The target is a bacterial toxin, or possibly one domain of it, with the sequence: MPEILIRPRAREDLKAIWRYTLRQWGERQADLYLQQLDHGIRSLADFPELGVPCDQIRAGYRKLHVNRHLIFYRRDDSRVEIVRVLHQAMDIESHL

The starting binder is a nanobody (VHH) with the sequence: EVQLVESGGGLVQPGGSLRLSCAASGFTFSDYSMAWFRQAPGKEREFVAESDSNGNTAYGASVVGRFTMSRDDSKNTVYLQMNSLRAEDTAVYYCAAFRIGPGLEITRYWGQGTLVTVSS

A model of the two together, with the target as the first chain:
């Protein structure tokens, strides 16, 4: 089963999403939303092909859609590396 | 024991200024985001300002341009400078500390609150 690695930038993305959700909808919603993202990330250990290939943006990358965000990752035989977590409405190429 | 102790609340006239402080103890201050929230009677608690552990700041839309948050890691203290105060700024102001750990677990603490009243 591949190891999940969350890049520092992706970890900061997750922290920022939690803080944003806290500001908009309060503590309970922020916690639930982060749990949804974490669950999506952890499912990639069992199903690393769950995300859609997005080679047109970056070769070898996949994206998994969770709620309002896209989890960008790449994988090899031993690990899944979480690269970024970006809002679905963002200009992905300028932030990836 | 974790403590967040707010001070500096009080009565002030519209257009006036007030500075809130929150002294923190019982945790590694530099690891935490610090924030101010406020709650007016009959309303939900509202985000006011945040200073994260990297030094970035953010403000609620209703206070941007009027309030300035600062952080002094040497004193384990955060401040909220409130300028151009309006009647709608009347609320109990809460200091909060939060951190998201390596496993994405959330740790948070709240102060007791300090009352700010803006009235002529």
């Amino acid at each position: 089963m591949p190891e999940i690695l969350i890049r520092p930038r992706a970890r900061e993305d997750l922290k920022a999403i939690w803080r944003y959700t806290l500001r908009q909808w309060g503590e309970r919603q922020a916690d639930l939303y982060l749990q949804q993202l974490d669950h999506g990330i952890r499912s990639l250990a069992d199903f690393p092909e769950l995300g859609v290939p997005c080679d047109q943006i970056r070769a070898g990358y996949r994206k998994l859609h969770v709620n309002r965000h896209l989890i960008f990752y790449r994988r090899d035989d031993s690990r899944v590396e979480i690269v970024r977590v970006l809002h679905q409405a963002m200009d992905i190429e300028s932030h990836l | 024991e974790v403590q967040l102790v707010e001070s500096g609340g009080g009565l002030v006239q519209p257009g006036g200024s007030l500075r809130l402080s929150c002294a923190a103890s019982g945790f590694t201050f530099s690891d935490y985001s610090m924030a101010w929230f406020r709650q007016a009677p009959g309303k939900e608690r509202e985000f006011v300002a945040e200073s994260d552990s990297n030094g970035n700041t953010a403000y609620g839309a209703s206070v941007v341009g009027r309030f300035t948050m600062s952080r002094d890691d040497s004193k384990n203290t955060v401040y909220l400078q409130m300028n151009s105060l309006r009647a709608e700024d009347t609320a109990v102001y809460y200091c909060a500390a939060f951190r998201i750990g390596p496993g994405l677990e959330i740790t948070r603490y709240w102060g007791q609150g300090t009352l700010v009243t803006v009235s002529s």

The site is a largely helical face on which the target's Leu14, Trp18, Leu22 and Leu34 lie among basic residues (Arg11, Lys15, Arg19, Arg23) and acidic ones (Glu27, Asp31, Asp38). The nanobody meets it with CDR3, CDR2 and the framework residues Phe37 and Phe47. Numbering runs sequentially along each chain and follows no antibody scheme.

Every structure and every verdict on binding here comes from a computed prediction, with nothing measured. Each mutant is built on the best design so far, called the baseline, and compared with it. All swaps are in the binder.

G101L is predicted to make the binder engage the target less well. Gly101, in CDR3, only grazes the target's Arg11, and with leucine there the complex cannot be placed reliably. Glycine allows backbone angles that other residues disfavor, so the loop may depend on its flexibility or small size. The starting design remains the baseline.

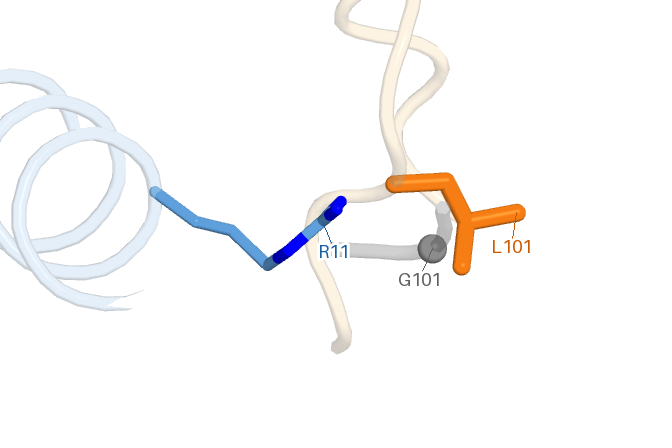
G101L is shown beside the target's Arg11, with the old side chain gray, the new one orange and target residues blue. Each close-up shows one of several predicted models, with close polar atoms joined by dashes; the description keeps to bonds found in a majority of the models.

Bearing F98L and P102L, the binder holds the target with about the same predicted strength. In CDR3, Phe98 lies against the target's Trp18, Arg19 and Leu22, whereas the smaller leucine reaches only Trp18. Leu102 keeps proline's backbone hydrogen bond to Arg11 and adds packing against it.

Elsewhere, the binder's Phe47 picks up Leu22 and Ile100 picks up Leu34, while Glu50 loses its salt bridge to Arg23 and Ile106 leaves Trp18. Gains and losses may roughly cancel, and neither swap is kept.

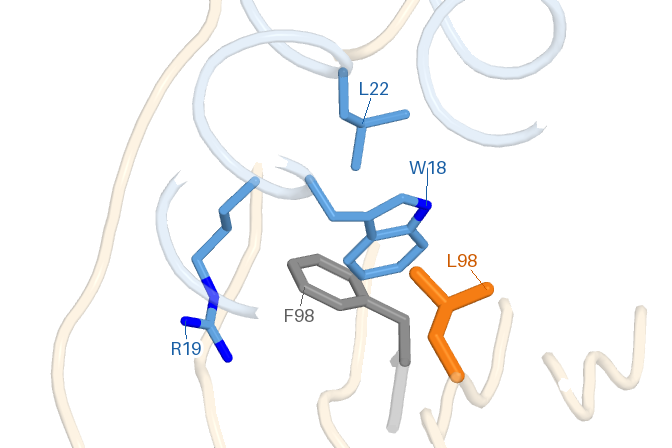
F98L is shown with the target's Trp18, Arg19 and Leu22.

The predicted outcome for E50Y with R108Q, relative to the baseline, is a loss. Glu50 in CDR2 forms salt bridges with the target's Arg19 and Arg23, and Arg108 in CDR3 does so with Glu27 and Asp31. The mutant has no dependable binding geometry. Removing complementary charges at both ends of the site could explain this, though the two effects cannot be separated.

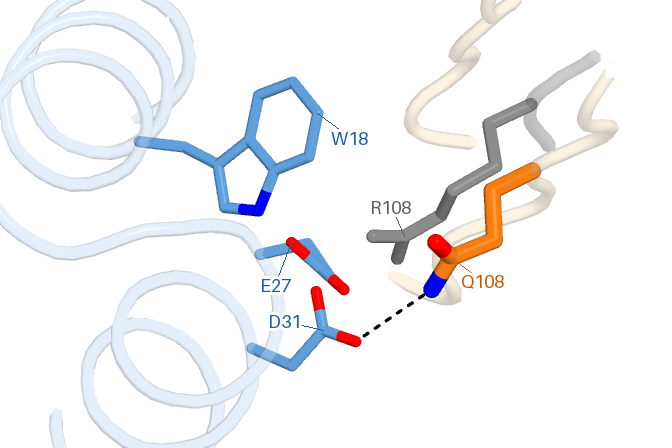
R108Q is shown with the target's Trp18, Glu27 and Asp31.

Introducing N54H and I106N decreases the predicted affinity. Asn54 in CDR2 has no lasting contact with the target, but Ile106 in CDR3 rests on its Trp18 and Leu34. No credible complex emerges for the mutant. A polar amide would suit that hydrophobic patch poorly, making I106N the likelier cause, although neither swap is tested alone.

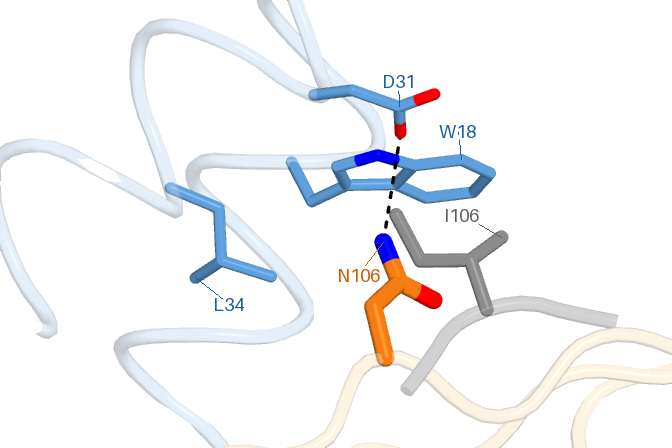
I106N is shown with the target's Trp18, Asp31 and Leu34.

With D52W and L104I, the modelled association seems to deteriorate. Asp52 in CDR2 packs against the target's Arg19 and pairs with its charge, while Leu104 in CDR3 touches Leu14 and Asp38. The mutant's position on the target is uncertain. Tryptophan replaces a small acid with a large neutral ring, and isoleucine branches closer to the backbone than leucine, so either could disturb the fit.

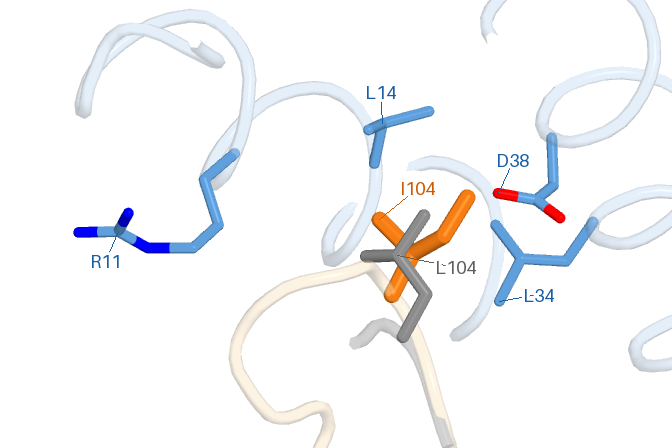
L104I is shown with the target's Arg11, Leu14, Leu34 and Asp38.

Owing to E50W and D52Q, the predicted complex weakens. Together these swaps remove the CDR2 acids that pair with the target's Arg19 and Arg23, and no reliable arrangement is found. The arginines are probably left without a countercharge, and tryptophan's bulk may add to the difficulty.

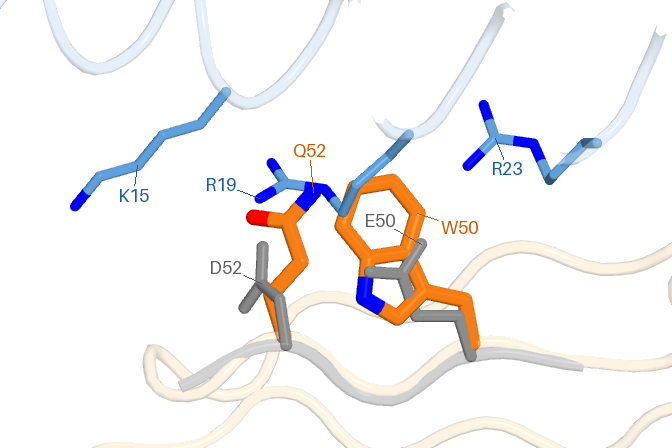
The E50W and D52Q mutant is laid onto the baseline's pose, near the target's Lys15, Arg19 and Arg23.

L104W makes no appreciable difference to predicted binding. The tryptophan keeps leucine's contacts with the target's Leu14 and Asp38, extends to Ile6, Arg11 and Leu34, and hydrogen bonds to Asp38. Meanwhile the binder's Asp52 loses its salt bridge to Arg19. There is evidently room for a large ring here, but the wider contact brings no net benefit and the swap is not kept.

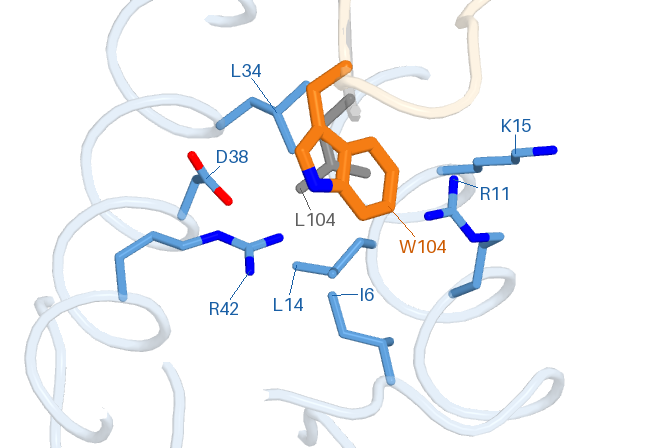
L104W is shown with nearby target residues, including Ile6, Arg11, Leu14, Leu34 and Asp38.

Bearing I100V and G101R, the binder is expected to bind less strongly. Ile100 in CDR3 lies against the target's Lys15 and Trp18, and valine shortens it. Arginine at 101 brings bulk and positive charge near the target's Arg11. The mutant yields no trustworthy pose, as with G101L, which is consistent with a need for glycine but leaves valine's part unresolved.

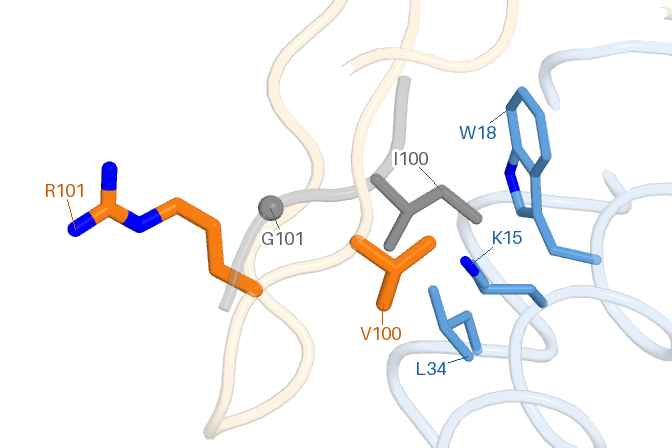
I100V and G101R are shown with the target's Lys15, Trp18 and Leu34.

For E50L with I100P, the computed outcome against the baseline is a loss. Leucine cannot make Glu50's salt bridges to the target's Arg19 and Arg23. Proline constrains the CDR3 backbone and offers less side chain to Lys15 and Trp18. Either may contribute, and the binding mode is too uncertain to tell which.

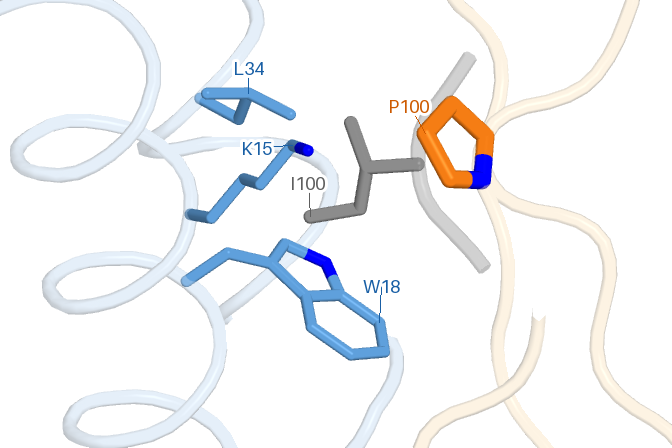
I100P is shown with the target's Lys15, Trp18 and Leu34, with the mutant laid onto the baseline's pose.

Introducing I100M greatly increases the predicted affinity. Isoleucine touches the target's Lys15 and Trp18, whereas methionine keeps Lys15, gives up Trp18 and reaches Leu14 and Leu34. The binder's Gly101 also gains a backbone hydrogen bond to Arg11.

The longer, unbranched side chain probably settles against the two leucines in a way that isoleucine, valine and proline cannot. As the only swap, I100M accounts for the gain, and this mutant becomes the baseline.

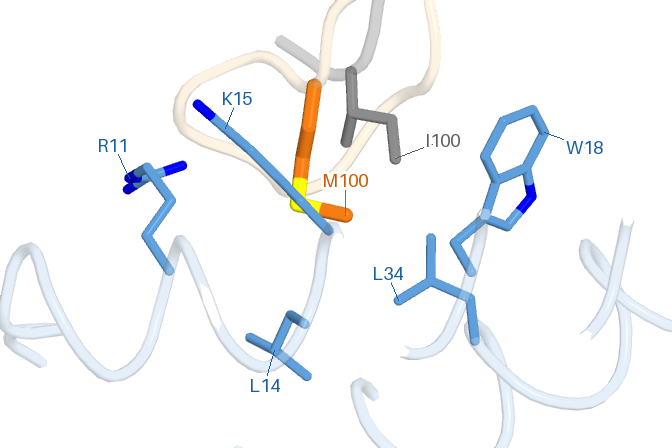
I100M is shown with the target's Arg11, Leu14, Lys15, Trp18 and Leu34.

With S33A and L104I, the predicted association appears to worsen. Position 33, in CDR1, only brushes the target's Arg19 as either serine or alanine. Leu104 in the current baseline touches Ile6, Leu14 and Asp38, and isoleucine trades the strand residue Ile6 for Leu34. The binder's Gly103 gains a backbone hydrogen bond to Arg11.

These contacts do not clearly explain the decline. Both mutants containing L104I fare worse, which may reflect a dislike of branching near the backbone, but each carries a second swap. The baseline stands.

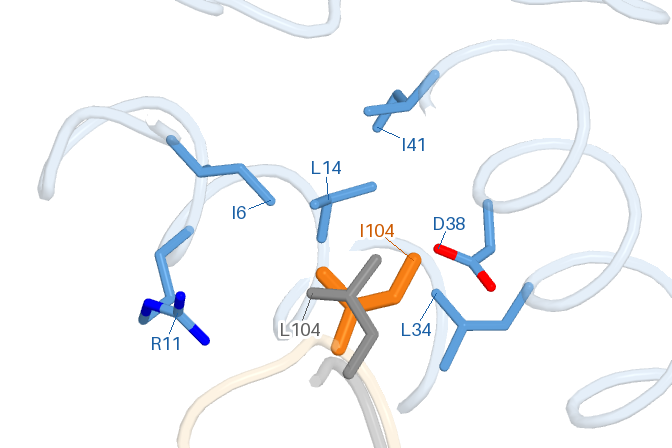
L104I is shown with the target's Ile6, Arg11, Leu14, Leu34, Asp38 and Ile41.

Owing to S33D and E50F, the modelled complex strengthens. Asp33 turns serine's glancing contact with the target's Arg19 into a salt bridge. Phe50 gives up glutamate's salt bridges to Arg19 and Arg23, but still lies against Arg19 and adds Leu22. The binder's Asp52 also gains packing against Arg19.

A plausible reading is that Asp33 takes over the charge pairing while the ring covers hydrophobic surface. The mutants with tyrosine, tryptophan or leucine at 50 had no such replacement acid, though they also differed elsewhere. Neither swap can be credited alone, and both enter the baseline.

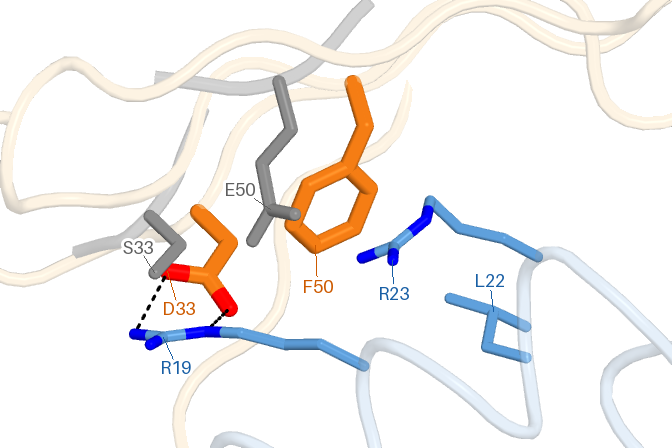
E50F and S33D are shown with the target's Arg19, Leu22 and Arg23.

D52E with S53T is predicted to make the binder grip the target better. Glu52 keeps aspartate's packing and salt bridge with the target's Arg19 and also pairs with Arg23, probably because it is one methylene longer. This restores a charge partner that Arg23 lost with E50F.

Next door in CDR2, Thr53 hydrogen bonds to Arg19, which serine scarcely reaches, and the framework residue Trp110 comes to rest on the target's Glu27. The pair is carried forward, with the share of each swap unknown.

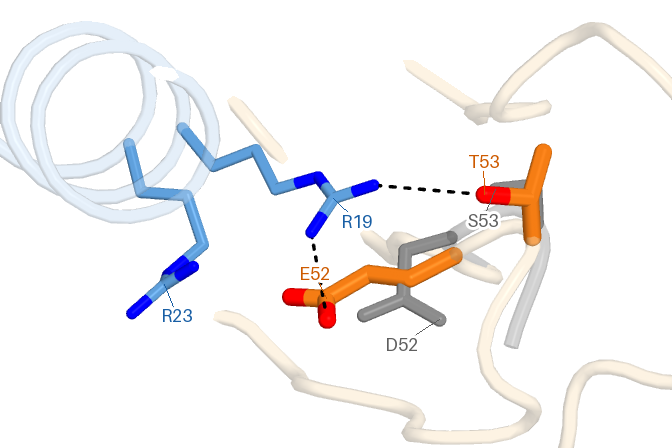
D52E and S53T are shown with the target's Arg19 and Arg23.

Bearing D33Q and R108W, the binder is predicted to bind far less strongly. The swaps remove the charges behind Asp33's salt bridge to the target's Arg19 and Arg108's bridges to Glu27 and Asp31. No convincing complex is obtained. As with E50Y and R108Q, weakening both charged ends at once is a likely cause.

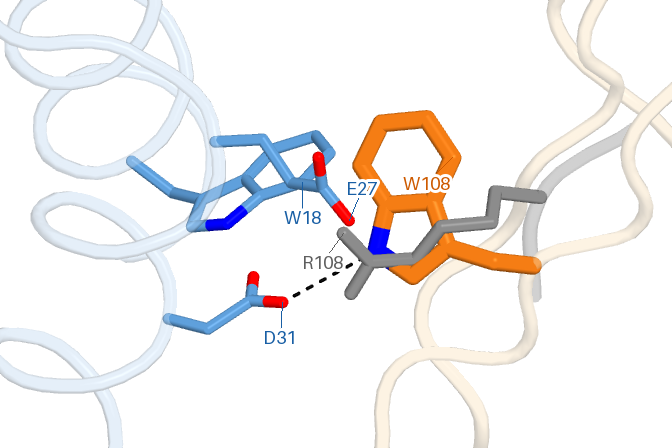
R108W is shown with the target's Trp18, Glu27 and Asp31.

The computed outcome for Y59Q with G103D, set against the baseline, is a wash. Position 59 in CDR2 makes no persistent target contact as tyrosine or glutamine. Gly103 in CDR3 skims the target's Asp38 and Arg42, while aspartate skims only Asp38 and forms no salt bridge with Arg42. Both positions appear peripheral, and the baseline is unchanged.

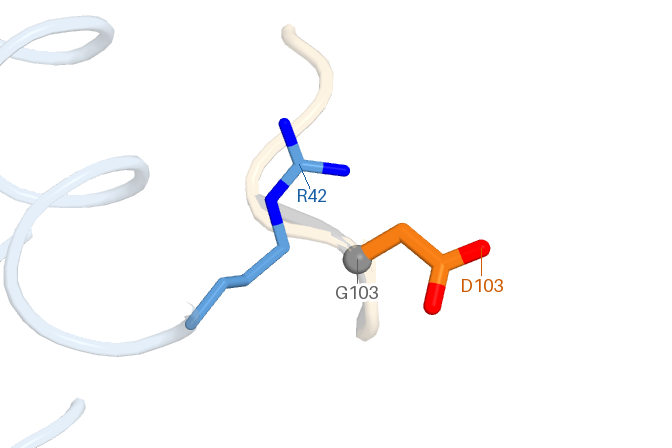
G103D is shown with the target's Arg42.

Introducing F98R and R108M sharply decreases the predicted affinity. Arginine puts a charge where Phe98 covers the target's Trp18 and Leu22, and methionine cannot reproduce Arg108's salt bridges to Glu27 and Asp31. The mutant cannot be positioned with any certainty. Every mutant lacking Arg108 fares worse, which suggests that its charge matters, although it is never replaced alone.

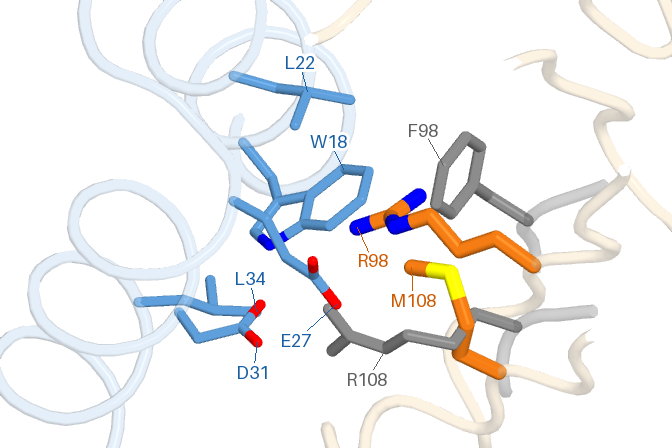
F98R and R108M are shown with the target's Trp18, Leu22, Glu27, Asp31 and Leu34.

The best design overall carries S33D, E50F, D52E, S53T and I100M. It is predicted to bind far better than the starting nanobody, and its interface is modelled with confidence. Its sequence is: EVQLVESGGGLVQPGGSLRLSCAASGFTFSDYDMAWFRQAPGKEREFVAFSETNGNTAYGASVVGRFTMSRDDSKNTVYLQMNSLRAEDTAVYYCAAFRMGPGLEITRYWGQGTLVTVSS

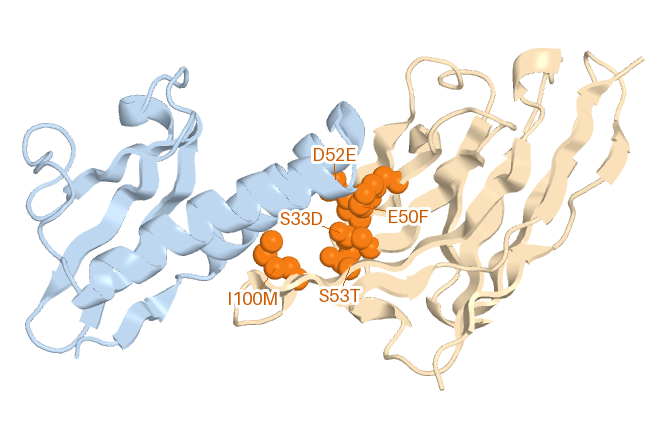
The final complex is shown with the target pale blue, the binder pale orange and the side chains that differ from the start as orange spheres.

For this target, the predictions favor a hydrophobic center flanked by complementary charges. The clearest preference is for a long, flexible methionine at binder position 100, reaching the target's Leu14 and Leu34. Around it, nonpolar side chains at 98, 104 and 106 cover Trp18 and the neighboring leucines, while Phe37 and Phe50 meet Leu22, and Phe47 and Ala58 lie against Arg23.

On the basic side, the predictions favor Asp33, Glu52 and Thr53 facing the target's Arg19, with Glu52 also reaching Arg23. On the acidic side they favor Arg108 opposite Glu27 and Asp31. Position 101, whose backbone meets Arg11, is best left as glycine.

The predictions argue against removing a salt bridge without a replacement, placing polar or charged groups at 98 or 106, shortening the side chain at 100, and using isoleucine at 104, though all of these cautions rest on paired swaps. Extra bulk at 104 and the changes tried at 59 and 103 bring no predicted advantage.